Engineer: The target is an HPr family phosphocarrier protein from Bacillaceae: MMEQEITVTIKDGLHARPAADLVKKLGTVSSAVQLYSGQKEYNPKSIISLMSGTIKEGETIRVVVTGSDEEETMAWLNDFFAGKTL

The starting binder is a nanobody: QVQLQESGGGLVQAGGSLRLSCAASGTLFGVLFMGWYRQAPGKEREFVAAITGDGEIEYADSVKGRFTISRDNAKNTVYLQMNSLKPEDTAVYYCAVWIDDEEYNDVYQYWGQGTQVTVSS

How does it sit?

Analyst: All structures and binding outcomes here are computed predictions, not experimental measurements. Numbering is sequential along each chain, without an antibody scheme.

The binder covers a hydrophobic helical patch formed by target Ile47, Ile48 and Met51. Phe33 in CDR1 spans it, while framework Phe47 meets target Met51 and Ser52. CDR2 surrounds target Ile48 with Ala50, Thr52, Glu56 and Glu58, and Glu56 also hydrogen-bonds to target Ser46. From CDR3, Trp98, Val107 and Gln109 gather around target Ala16, Asn105 makes a backbone hydrogen bond to target Arg17, and Asp100 forms a salt bridge with target Lys24.

Engineer: What does the binder substitution Ala50→Gln do?

Analyst: It is predicted to impair binding severely. Alanine rests against target Ile48, and the much longer, polar glutamine may not fit there. That is an inference, since the variant has no reliable pose.

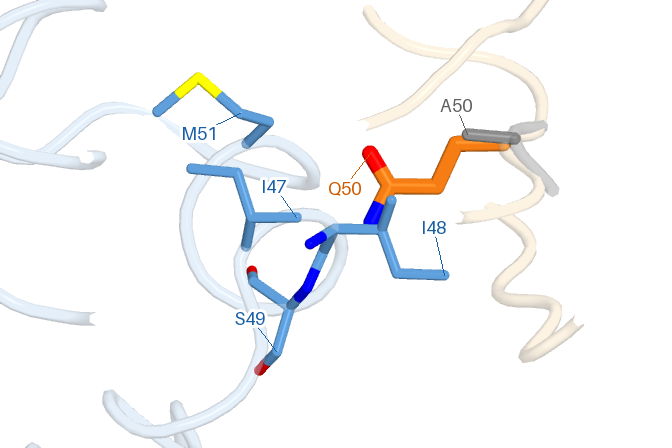
Ala50→Gln overlaid on the earlier pose, with the old side chain gray, the new one orange, and target Ile47, Ile48, Ser49 and Met51 blue. Here and below, any dashes link polar atoms that lie close in one sampled model; the discussion ignores those that don't recur across predictions.

Engineer: And Gln109→Phe, in CDR3?

Analyst: Predicted affinity is lower than for the starting design. Glutamine lies against target Ala16, but the variant cannot be placed with confidence, so what the ring does instead is unclear.

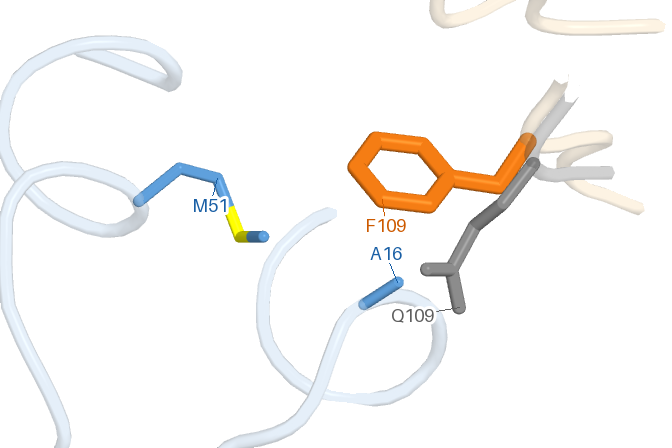
Gln109→Phe with target Ala16 and Met51.

Engineer: What about reversing a charge with Asp100→Lys?

Analyst: That is predicted to weaken binding. Aspartate pairs with target Lys24, and lysine would plausibly turn that attraction into repulsion, though there is no dependable pose to confirm it.

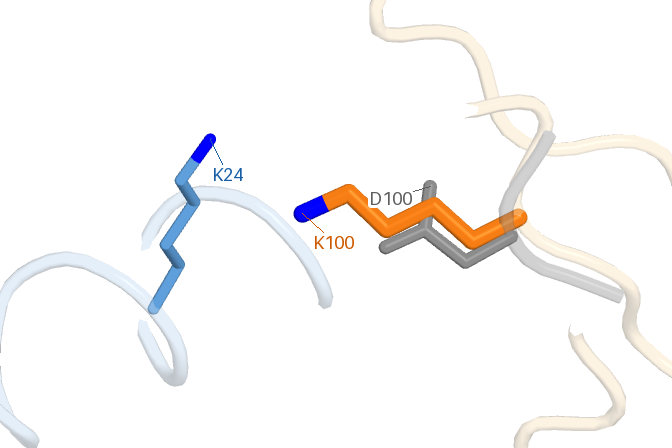
Asp100→Lys with target Lys24.

Engineer: How does Ala50→Asn fare?

Analyst: Predicted binding is about the same, so the start remains the working design. Asparagine keeps alanine's contact with target Ile48, although binder Phe47 loses target Met51 and Ser52, and binder Glu58 also loses Ser52. Being shorter than glutamine may let it fit.

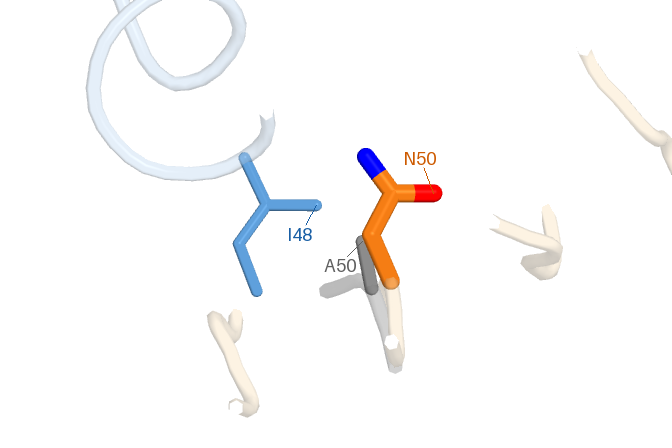
Ala50→Asn beside target Ile48.

Engineer: What happens with Val107→Ile in CDR3?

Analyst: Predicted affinity hardly moves, and valine stays. The larger side chain trades target Ala16 and Arg17 for Ala20, apparently an even exchange of nonpolar contact along that helix.

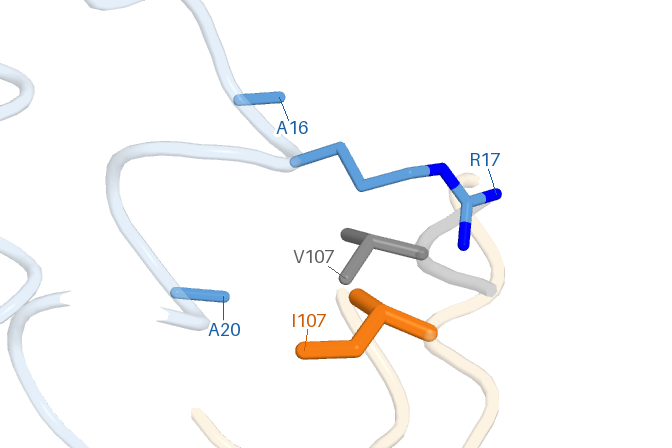
Val107→Ile with target Ala16, Arg17 and Ala20.

Engineer: And Trp98→Leu, in the same loop?

Analyst: It is predicted to boost binding greatly, and this becomes the working design. Tryptophan touches target Ala16 and Met51, whereas leucine settles against target Ile47, and binder Val107 gains target Ala20. A smaller aliphatic side chain may suit the branched isoleucine and let the loop seat more snugly.

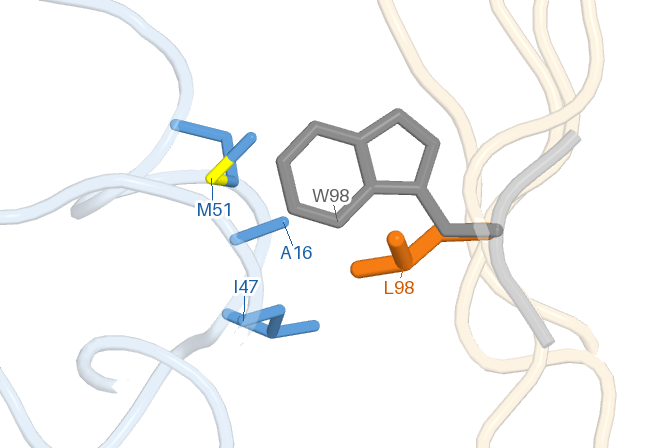
Trp98→Leu among target Ala16, Ile47 and Met51.

Engineer: With Leu98 in place, what does Gln109→Phe do?

Analyst: Now it is predicted to improve binding, and it is carried forward. In this background glutamine only grazes target Ala16 and Met51, while phenylalanine lies against Met51, whose sulfur-containing side chain is a good partner for a ring. Elsewhere, binder Phe47 gains target Ile48, binder Glu56 loses it, and binder Glu58 loses target Ser52.

The same substitution is unfavorable alongside Trp98, perhaps because tryptophan already occupies the space by Met51. A substitution's value can depend on its neighbors.

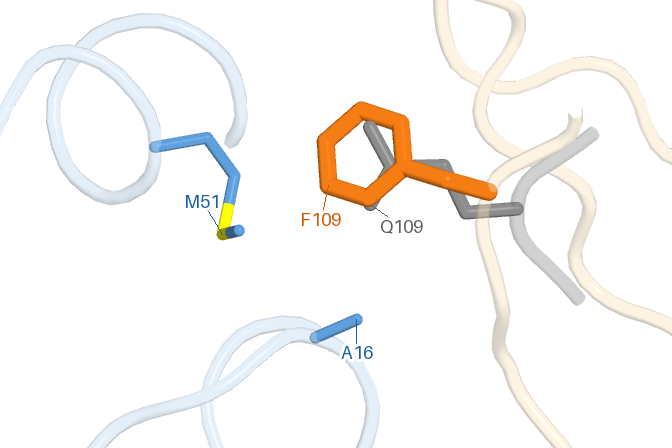
Gln109→Phe in the Leu98 background, with target Ala16 and Met51.

Engineer: What comes of Glu58→Leu in CDR2?

Analyst: The variant is expected to be a stronger binder, so Leu58 joins the working design. Leucine keeps glutamate's contact with target Ile48 and adds target Ser49. A nonpolar side chain probably suits the isoleucine better than a carboxylate, which is costly to withdraw from water.

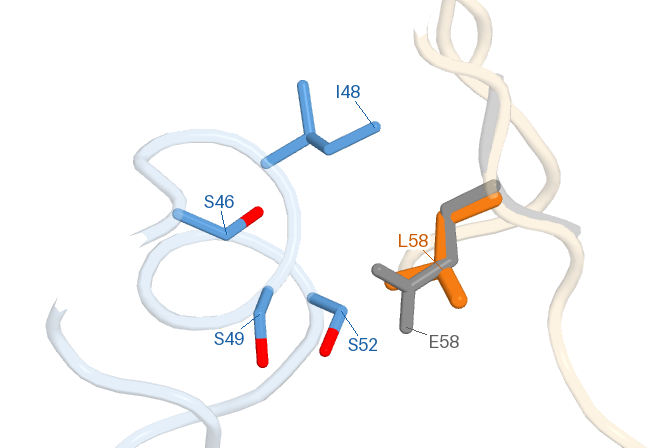
Glu58→Leu with target Ser46, Ile48, Ser49 and Ser52.

Engineer: How about Thr52→Ser nearby?

Analyst: Predicted binding is essentially unchanged, and threonine is retained. Without the methyl group, the contact with target Ile48 fades to a light touch, suggesting that it contributes little.

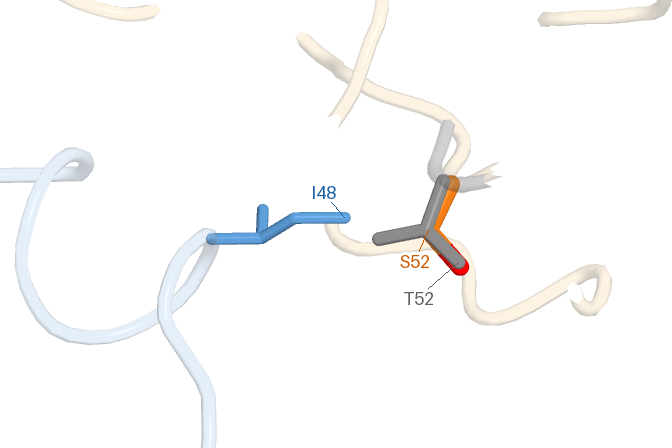
Thr52→Ser beside target Ile48.

Engineer: And shortening an acid, with Glu56→Asp?

Analyst: This trial leaves predicted affinity about level, so glutamate stays. Aspartate gives up the hydrogen bond to target Ser46 and only brushes target Ile48. That bond may be worth little because water can replace it.

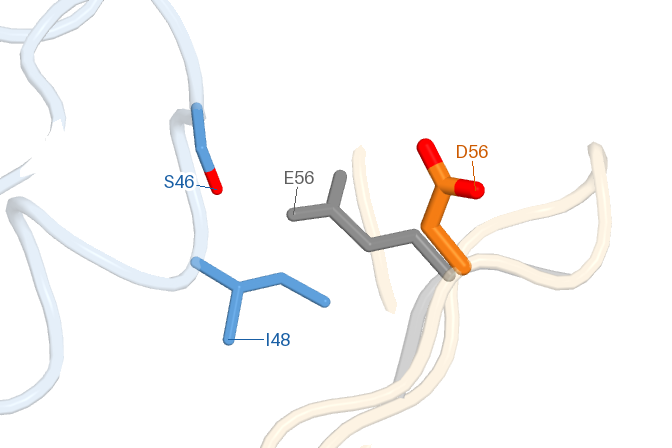
Glu56→Asp with target Ser46 and Ile48.

Engineer: What does Phe33→Leu do in CDR1?

Analyst: It is expected to bind about as well, and is not adopted. Leucine holds target Ile48 and Met51 but lets go of Ile47, while binder Leu58 loses target Ser49. An aromatic ring seems not to be essential here.

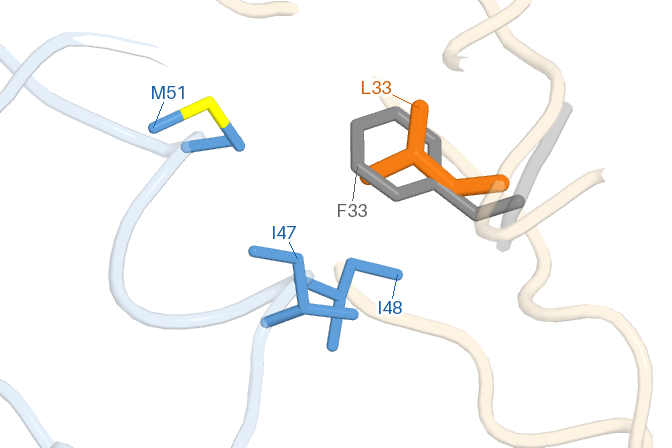
Phe33→Leu with target Ile47, Ile48 and Met51.

Engineer: And Val31→Ala, also in CDR1?

Analyst: No real change in binding is predicted, and valine remains. Neither residue makes lasting contact with the target, which probably explains the indifference.

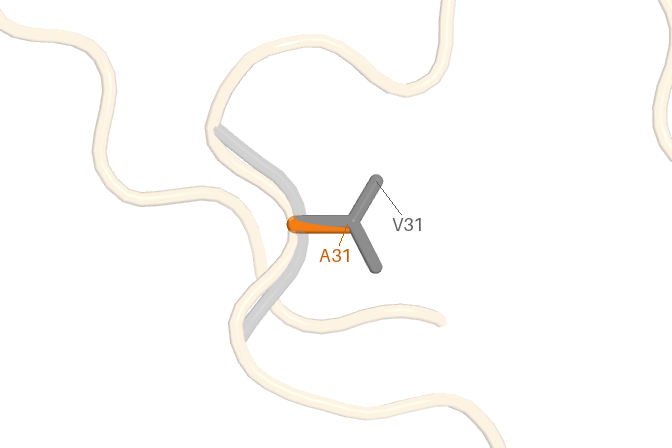
Val31→Ala, with no target residue near enough to draw.

Engineer: What about Asn105→Arg in CDR3?

Analyst: Predicted affinity is similar, so the working design keeps asparagine. Both residues make the backbone hydrogen bond to target Arg17. A main-chain interaction can survive a very different side chain, which may be why even a positive one is tolerated.

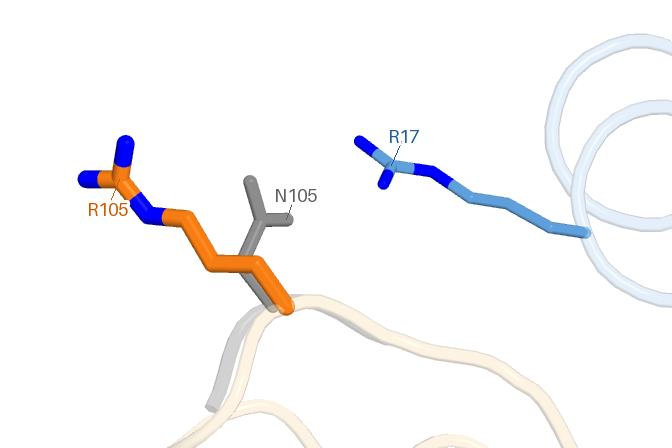
Asn105→Arg beside target Arg17.

Engineer: How does Val107→Gln turn out?

Analyst: It is predicted to diminish binding sharply. Valine nestles against target Ala16, Arg17 and Ala20. Glutamine keeps only the packing against Ala20, though it adds a backbone hydrogen bond to Arg17, and binder Leu58 loses target Ser49. The new bond apparently cannot repay the loss of a compact hydrophobic fit.

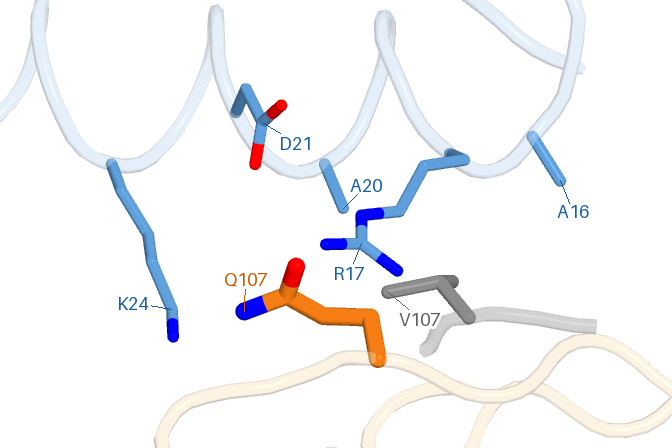
Val107→Gln with target Ala16, Arg17, Ala20, Asp21 and Lys24.

Engineer: And Val107→Glu?

Analyst: This is expected to be a far weaker binder than the working design. Glutamate touches the same residues as valine but brings its negative charge close to target Asp21. Repulsion probably contributes, yet neutral glutamine also fares badly, while isoleucine is tolerated in the starting design. Together these suggest that the site needs a nonpolar side chain.

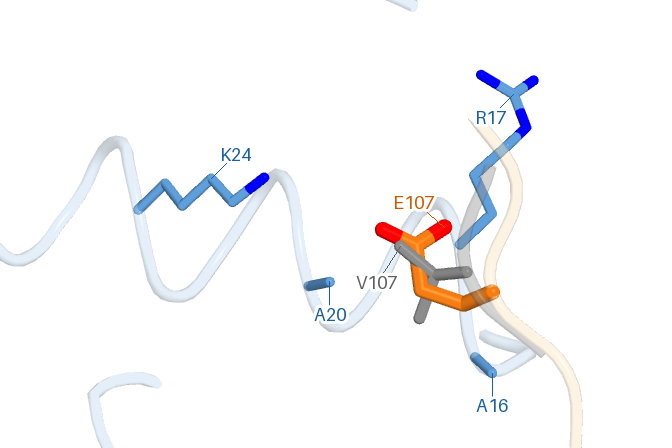
Val107→Glu with target Ala16, Arg17, Ala20 and Lys24.

Engineer: What is the effect of Asp100→Pro?

Analyst: Predicted affinity is lower, so aspartate stays. The salt bridge to target Lys24 disappears, proline finds no stable contact, and binder Val107 slips off target Ala20. Proline may also reshape the loop, but the missing negative charge is what this trial shares with the lysine variant.

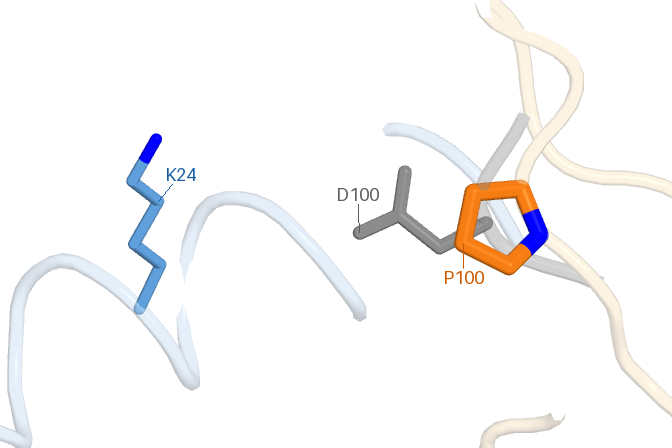
Asp100→Pro with target Lys24.

Engineer: And Phe33→Val?

Analyst: It is predicted to weaken binding greatly, and is set aside. Like phenylalanine, valine reaches target Ile47, Ile48 and Met51. Binder Tyr37 gains packing against target Met51, and binder Leu58 loses target Ser49, as it does with the tolerated Leu33. The contacts therefore do not explain the drop. Possibly the short, beta-branched valine fills the space less well than leucine or phenylalanine.

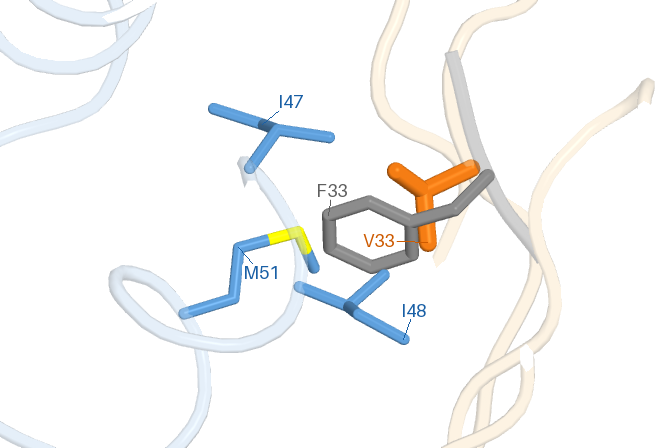
Phe33→Val with target Ile47, Ile48 and Met51.

Engineer: Which design comes out best overall?

Analyst: The one carrying Trp98→Leu, Gln109→Phe and Glu58→Leu: QVQLQESGGGLVQAGGSLRLSCAASGTLFGVLFMGWYRQAPGKEREFVAAITGDGEILYADSVKGRFTISRDNAKNTVYLQMNSLKPEDTAVYYCAVLIDDEEYNDVYFYWGQGTQVTVSS

Its predicted affinity is far higher than the starting design's, and its interface is modelled with confidence.

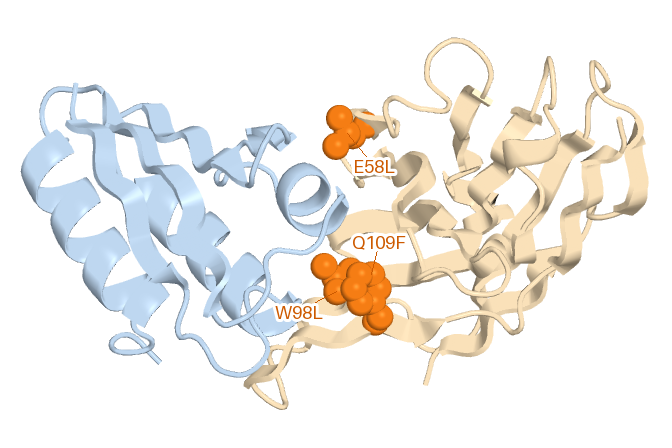
The whole final complex, with the target pale blue, the binder pale orange, and side chains that differ from the start as orange spheres.

Engineer: So what does this target want from a binder?

Analyst: The predictions favor well-fitted hydrophobic cover for target Ile47, Ile48 and Met51. On the binder, that means Leu98 against Ile47, Leu58 against Ile48, and Phe109 against Met51 once Leu98 is present, with phenylalanine or leucine at position 33. They also favor a nonpolar residue such as Val107 against target Ala16, Arg17 and Ala20, and the negative charge of binder Asp100 opposite target Lys24.

Binder positions 31, 52, 56 and 105 tolerate the substitutions tried, without gain. The final model also places binder Leu32 against target Ile47, hydrogen-bonds framework Tyr37 to the backbone of target Met51, and pairs framework Glu44 with target Lys56, though no trial tests those positions.

In the binder, the predictions argue against bulky tryptophan at 98, glutamine in place of the small Ala50, valine at 33, polar or acidic side chains at 107, and giving up the salt bridge at 100.